# Swapping residues in a minibinder against a PqqD family protein

Target, a Bacillota PqqD family protein or one domain of it: MIKKKGTFVLRQLMEDFILIPCGKTAETVNQVLTLSETAAFIYERAESAKTAEQLVRLVSREYQVDEEDVREDVEEILETLKTAGILEETEEKA

Starting binder, 76 residues: GEDIEFEFEEEEDEDGEPVFFLRATKKGKGELIVIRVDENSPYLIFVLATKKEIAIEFVPVEEAPEAFKKYLKLLQ

This is the structural model for those sequences.
Amino acid sequence: MIKKKGTFVLRQLMEDFILIPCGKTAETVNQVLTLSETAAFIYERAESAKTAEQLVRLVSREYQVDEEDVREDVEEILETLKTAGILEETEEKA
Amino acid sequence: GEDIEFEFEEEEDEDGEPVFFLRATKKGKGELIVIRVDENSPYLIFVLATKKEIAIEFVPVEEAPEAFKKYLKLLQ
Repeated sequence: MIKKKGTFVLRQLMEDFILIPCGKTAETVNQVLTLSETAAFIYERAESAKTAEQLVRLVSREYQVDEEDVREDVEEILETLKTAGILEETEEKA
Repeated sequence: GEDIEFEFEEEEDEDGEPVFFLRATKKGKGELIVIRVDENSPYLIFVLATKKEIAIEFVPVEEAPEAFKKYLKLLQ
């Protein structure tokens, strides 16, 4: 299950997207993150999609590309966002 | 070139607190966005994006007038 960490707002700036820390997050995070269009698409949908596999399907449909052709890119984007500390992935427990 | 267009925007964060944005756009050149993340923040965030680069600076509120002059000049 994928969850968002911290409080950020997303804004488009020219052809790029930026994540701006706000709320309590702004007290400890002192940087703005830049995202590609595809990374921003994933970020906005990560929590509702819950899983990497569902995100692969969403990206595939949005960009009209086979799932197998985007899987590595989606997984790399998710790893980058997790390493940056703005997404986390936990195993679902009953 | 073209004139700089200004837009003011407001959005609520996930906790319902307002986030304010001032956007300055020079068509064909780039954009500057200035962000105030809450009314208690001692800083504004200046983000300048051009075709070559993105520059980001956290500027103390009391220094904002000089930062505006600097970044608007760079946008022109």

The target's site combines strand residues, including Val9, Arg11, Leu13, Ile18 and Ile20, with loop residues such as Thr7, Met14, Cys22 and Asn30 to Val32. The binder meets it with five strands and nearby loops. Residues below are the binder's unless marked as the target's.

Every structure and outcome here is computed, and no binding has been measured. Each variant is built on and compared with the running best, initially the starting binder.

## E14P and D15E

Do E14P and D15E loosen the binder's hold?

Prediction: No, the hold becomes firmer, and this variant is the new running best.

In this loop, Pro14 keeps glutamate's contact with target Thr7 and adds target Phe8. The longer Glu15 hydrogen-bonds to that threonine, where aspartate had no steady contact. Proline may also stiffen the loop, but either swap could be responsible.

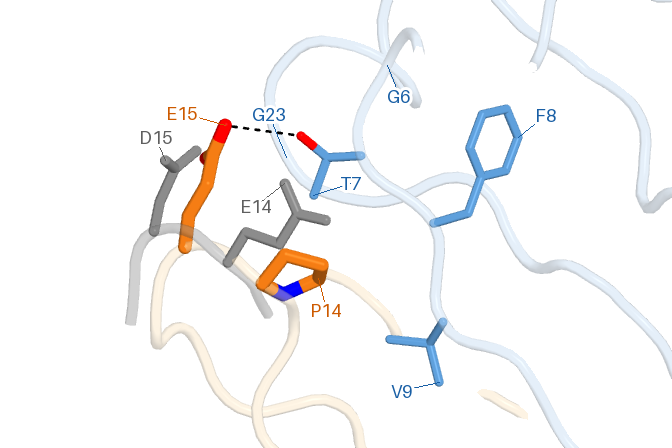
E14P and D15E near target Thr7 and Phe8, with old side chains gray, new ones orange and target residues blue. Only one of the repeated predictions is pictured each time, with dashes for its possible hydrogen bonds; only those that persist from model to model count as bonds in the text.

## E11R, D13S and E15D

What happens to binding with E11R, D13S and E15D?

Prediction: Binding decreases, so the running best stands.

On strand 1, Arg11 replaces a salt bridge to the target's own Arg11 with a like charge, a plausible cost. Ser13 keeps target Cys22 but loses target Thr7, while Asp15 preserves the loop's hydrogen bond.

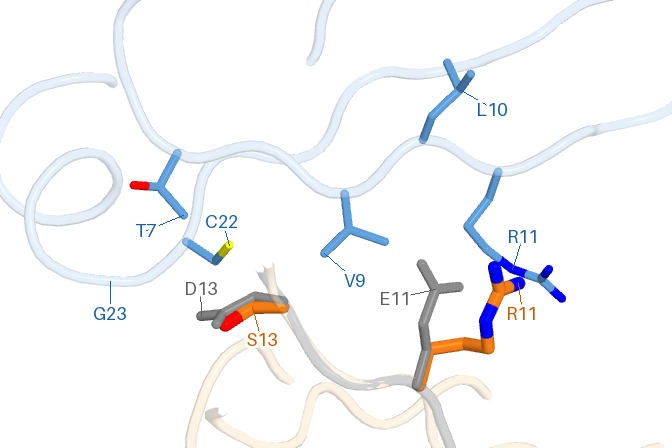
D13S and E11R near target Thr7, Arg11 and Cys22.

## I54T and F58V

Is binding better after I54T and F58V?

Prediction: No, it is far worse, and both swaps are dropped.

Both shrink side chains on strand 5. Thr54 loses isoleucine's contact with target Asp16. Phe58 lay across target Asn30, Gln31 and Val32, whereas valine only grazes the first. Lost packing is the likely cause.

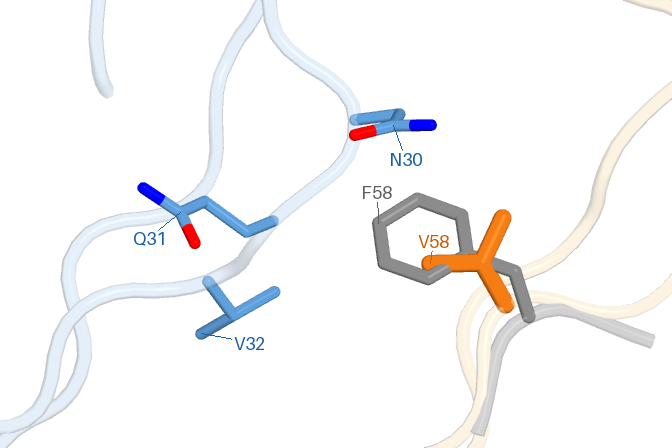
F58V beside target Asn30, Gln31 and Val32.

## E9P, E11Q and I56T

If we make E9P, E11Q and I56T, do we lose affinity?

Prediction: Yes, affinity falls steeply, and the variant is set aside.

No reliable complex emerges, so the new contacts are unknown. The swaps remove both strand 1 salt bridges to target Arg11 and put a polar group where Ile56 met target Val32. Proline, lacking a backbone NH, may also disrupt the strand.

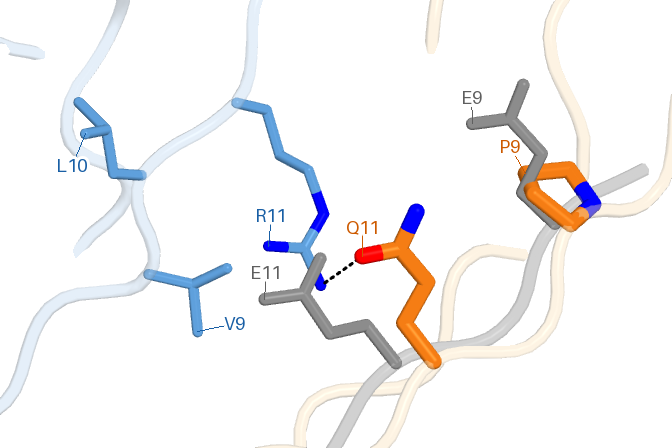
E11Q and E9P near target Val9 and Arg11.

## I54K and E66K

Which way does binding move with I54K and E66K?

Prediction: Downward, leaving the running best in place.

Lys54 trades isoleucine's packing against target Asp16 for a salt bridge to it, while helix position 66 stays out of steady contact. Exposed charge pairs often gain little over contact with water, which may be the case here.

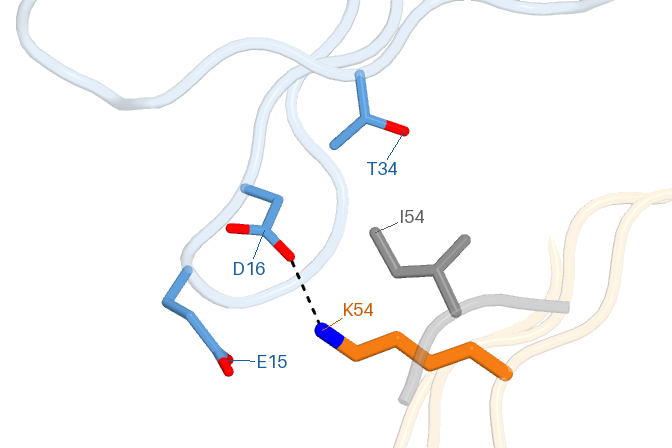
I54K near target Asp16 and Thr34.

## E2P, E11T and I56A

Do E2P, E11T and I56A weaken the hold on the target?

Prediction: No, it strengthens, and all three enter the running best.

Thr11 gives up a salt bridge to target Arg11, Ala56 and Ile45 lose their packing on target Val32, and loop position 2 makes no steady contact. In return, Phe21 gains target Val9, and Arg23 no longer crowds target Arg11. Less repulsion may help, but these contacts hardly explain the gain.

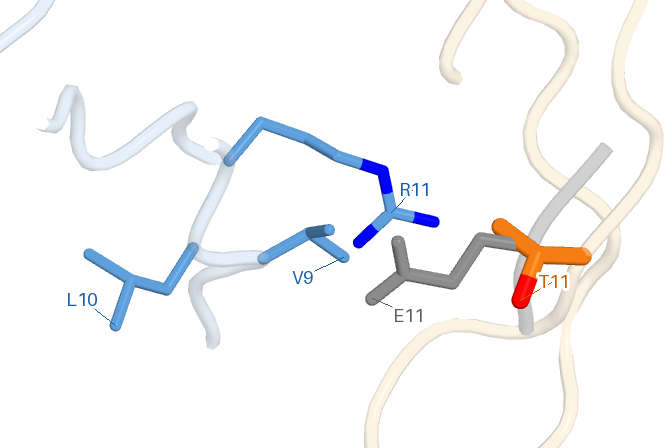
E11T near target Val9 and Arg11.

## F21V and K51G

What becomes of binding once F21V and K51G are introduced?

Prediction: It stays about level, and neither swap is kept.

On strand 2, Phe21 covered target Val9, Arg11 and Ile20, while valine merely brushes the arginine. Gly51 loses a faint loop contact with target Met14. Phe58 picks up target Pro21, perhaps compensating.

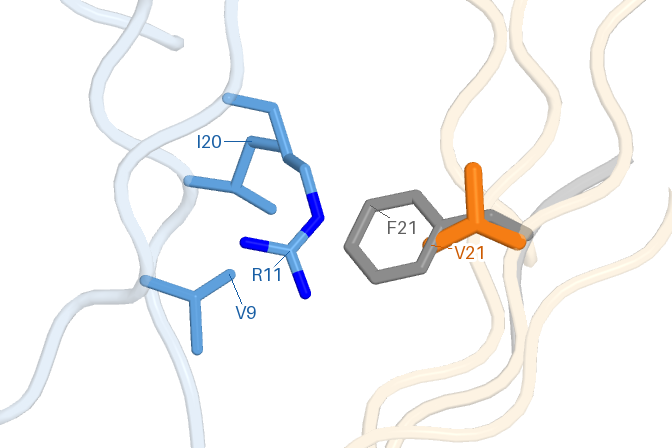
F21V near target Val9, Arg11 and Ile20.

## P14K, R23M and I33W

Is binding better after P14K, R23M and I33W, or not?

Prediction: It is worse, so the running best is retained.

On strand 3, Trp33 extends isoleucine's contact with target Leu13 to target Arg11, Gln12 and Ile20. However, Met23 cannot make arginine's hydrogen bond to the backbone of target Gln12, and Glu31 loses its bond to the backbone of target Met14. Lys14 also gives up proline's packing on target Thr7 and Phe8. The added bulk apparently fails to repay these losses.

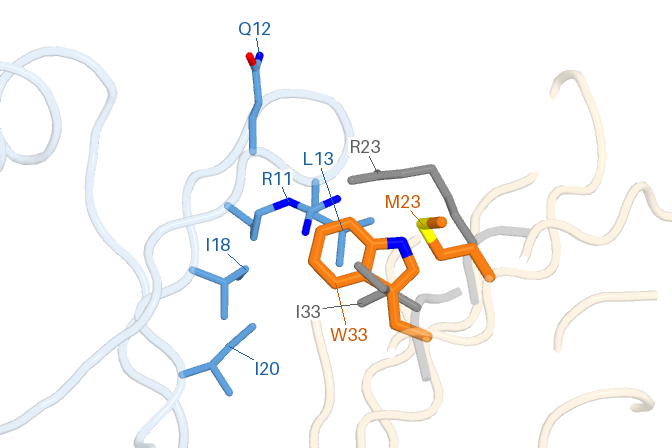
I33W and R23M near target Arg11, Gln12, Leu13 and Ile20.

## D13E, G30V and I35W

Do D13E, G30V and I35W cost affinity?

Prediction: Yes, a great deal, and none is carried forward.

Asp13 sat against target Thr7 and Cys22, Gly30 skimmed target Met14, and Ile35 rested on target Ile20. Every swap adds size, so crowding is possible, but there is no dependable complex in which to check.

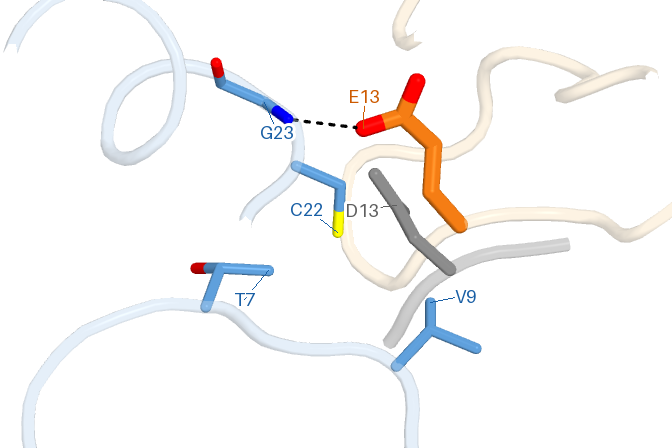
D13E near target Thr7 and Cys22.

## G30W, E31Y and F58R

In which direction, if any, do G30W, E31Y and F58R shift binding?

Prediction: Sharply downward, and the variant is discarded.

Trp30 finds no steady partner. Tyr31 still lies against target Leu13 and Met14 but loses the hydrogen bond to the latter's backbone, and Arg23 loses its backbone bond too. Arg58 exchanges packing on target Asn30 and Gln31 for hydrogen bonds to the backbone of target Ala26 and Val29, seemingly too little compensation.

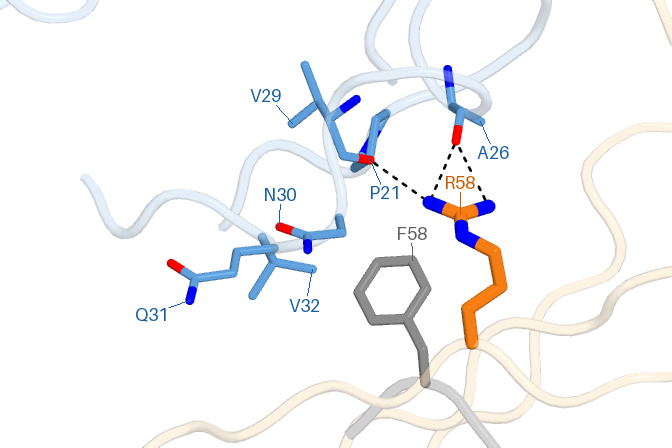
F58R near target Ala26, Val29, Asn30 and Gln31.

## D13W, A49M and F58Q

Do D13W, A49M and F58Q reduce the binder's grip?

Prediction: Yes, greatly, so the running best is unchanged.

The complex cannot be placed with confidence. Larger residues replace Asp13, by target Thr7 and Cys22, and Ala49, on strand 4 against target Leu13 and Met14. Gln58 removes the ring that met target Asn30 and Gln31. Crowding, lost packing or both could be at work.

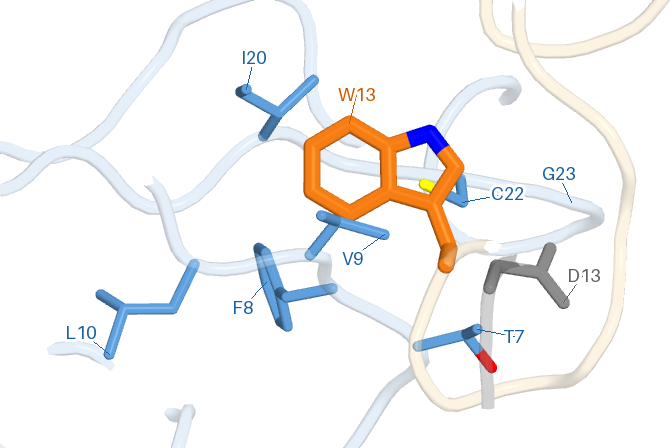
D13W, laid onto the earlier design's pose, near target Thr7, Val9 and Cys22.

## E12D, F21L and E31D

With E12D, F21L and E31D, what happens to binding?

Prediction: It stays roughly put, and the swaps are not adopted.

Asp12 drops a marginal contact with target Val9, and Leu21 keeps only target Arg11, again suggesting the ring is dispensable. Asp31 and Ala49 lose packing on target Met14, but the shorter acid still hydrogen-bonds to its backbone, which may matter more.

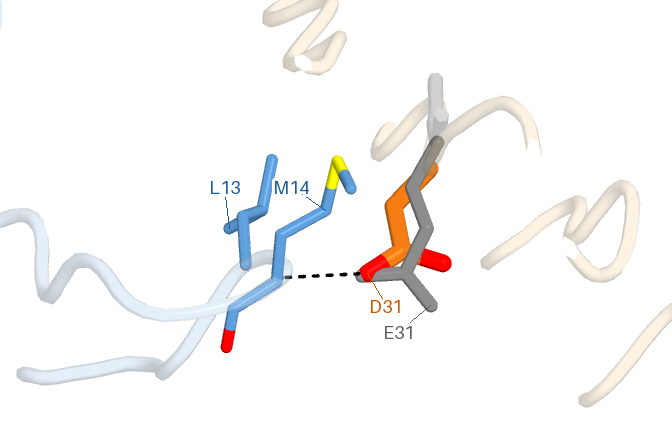
E31D beside target Leu13 and Met14.

## E12Q, R23L and E31K

Does binding improve after E12Q, R23L and E31K?

Prediction: No, it worsens, and the running best stays.

Gln12 grazes target Val9 just as glutamate did. Leu23 loses the bond to the backbone of target Gln12, while Lys31 keeps target Leu13 but loses both packing and hydrogen bonding with target Met14. The same pair of backbone bonds again disappears in a poorer variant.

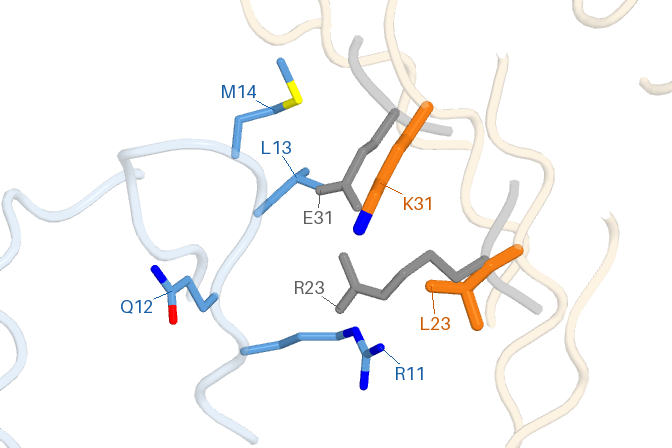
E31K and R23L near target Gln12, Leu13 and Met14.

## E9R, I45L and K51E

If we make E9R, I45L and K51E, is affinity lost?

Prediction: Yes, it drops heavily, and all three are left behind.

Arg9 abandons the remaining salt bridge to target Arg11, the likeliest cause. On strand 4, Leu45 sits more fully on target Ile20, and Glu51 brushes target Met14 as lysine did. Elsewhere, Phe58 loses target Gln31, and Asp38 nears the like-charged target Glu27.

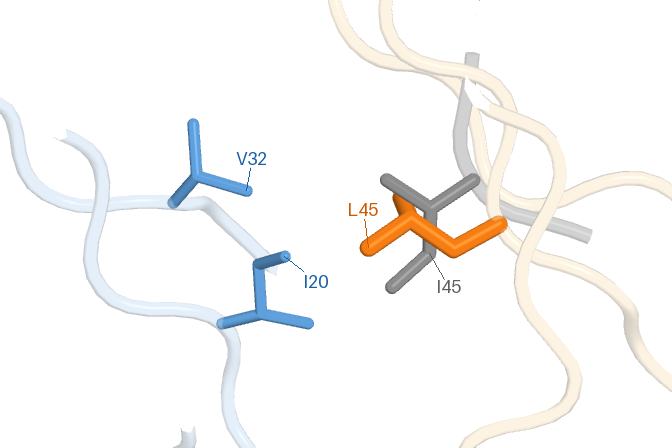
I45L near target Ile20 and Val32.

## E7K, E10Q and I33L

Which way do E7K, E10Q and I33L take binding?

Prediction: Upward, making this variant the running best.

Leu33 keeps target Leu13 and adds target Arg11, with less bulk than tryptophan. On strand 1, Lys7 has no steady contact and Gln10 just grazes that arginine. Leucine's fit may outweigh Phe21 losing target Val9 and Arg23 nearing target Arg11 again, though no variant isolates it.

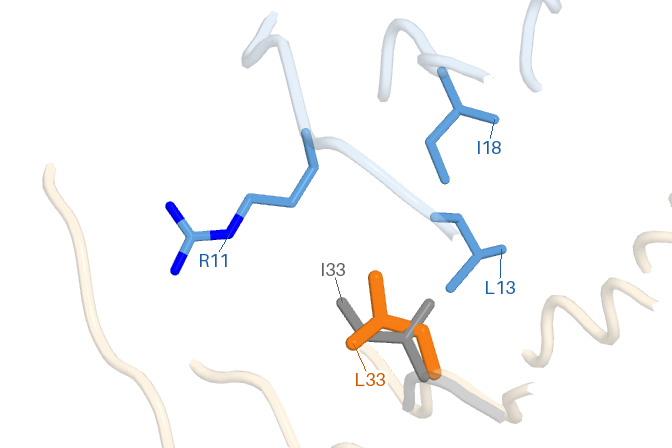
I33L near target Arg11, Leu13 and Ile18.

## E53G and E62S

Do E53G and E62S loosen the hold?

Prediction: No, it is essentially unaffected, and the running best remains.

Neither position 53 on strand 5 nor position 62 in the helix steadily touches the target, before or after, which fits the outcome.

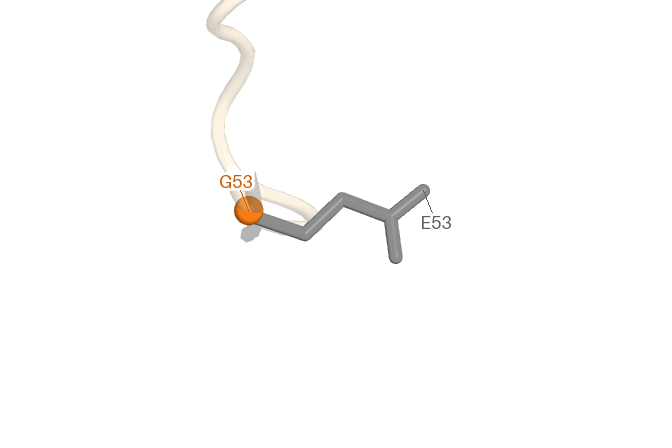
E53G, with no target residue close enough to be drawn.

## The final design

The overall best carries E2P, E7K, E10Q, E11T, E14P, D15E, I33L and I56A. It is predicted to bind far better than the start, through a confidently modelled interface.

Final sequence: GPDIEFKFEQTEDPEGEPVFFLRATKKGKGELLVIRVDENSPYLIFVLATKKEIAAEFVPVEEAPEAFKKYLKLLQ

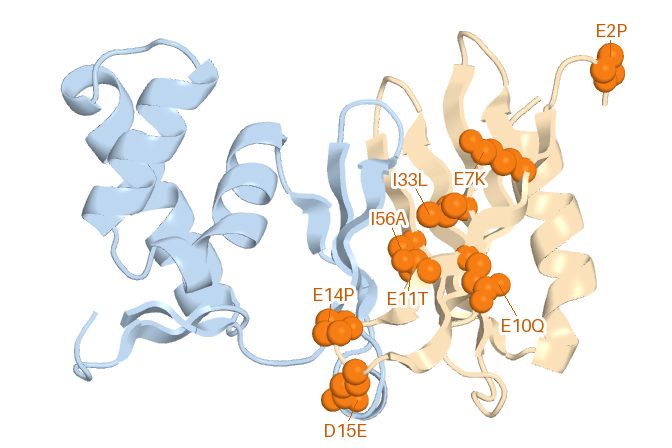
The final complex, with the target pale blue, the binder pale orange and side chains that differ from the start as orange spheres.

## What this target wants

Because the swaps came in groups, preferences at single positions are inferences. The predictions favor an acid at position 9 to pair with target Arg11, while position 11 can do without one. They favor Arg23 and an acid at 31, bonding to the backbone of target Gln12 and Met14. Around target Thr7, Phe8 and Cys22, they favor Asp13, Pro14 and Glu15.

Modestly sized nonpolar residues supply much of the modelled packing: Leu33, Val47 and Ala49 around target Leu13, Ile35 on target Ile20, and Ile54 by target Asp16. Phe58 against target Asn30 and Gln31 looks worth keeping, since every variant replacing it fares far worse. Positions 21 and 56 tolerate smaller nonpolar side chains.

The predictions argue against arginine at 9 or 11, polar residues at 54, extra bulk at 13 or 30, and giving up the two backbone hydrogen bonds, even for broader packing.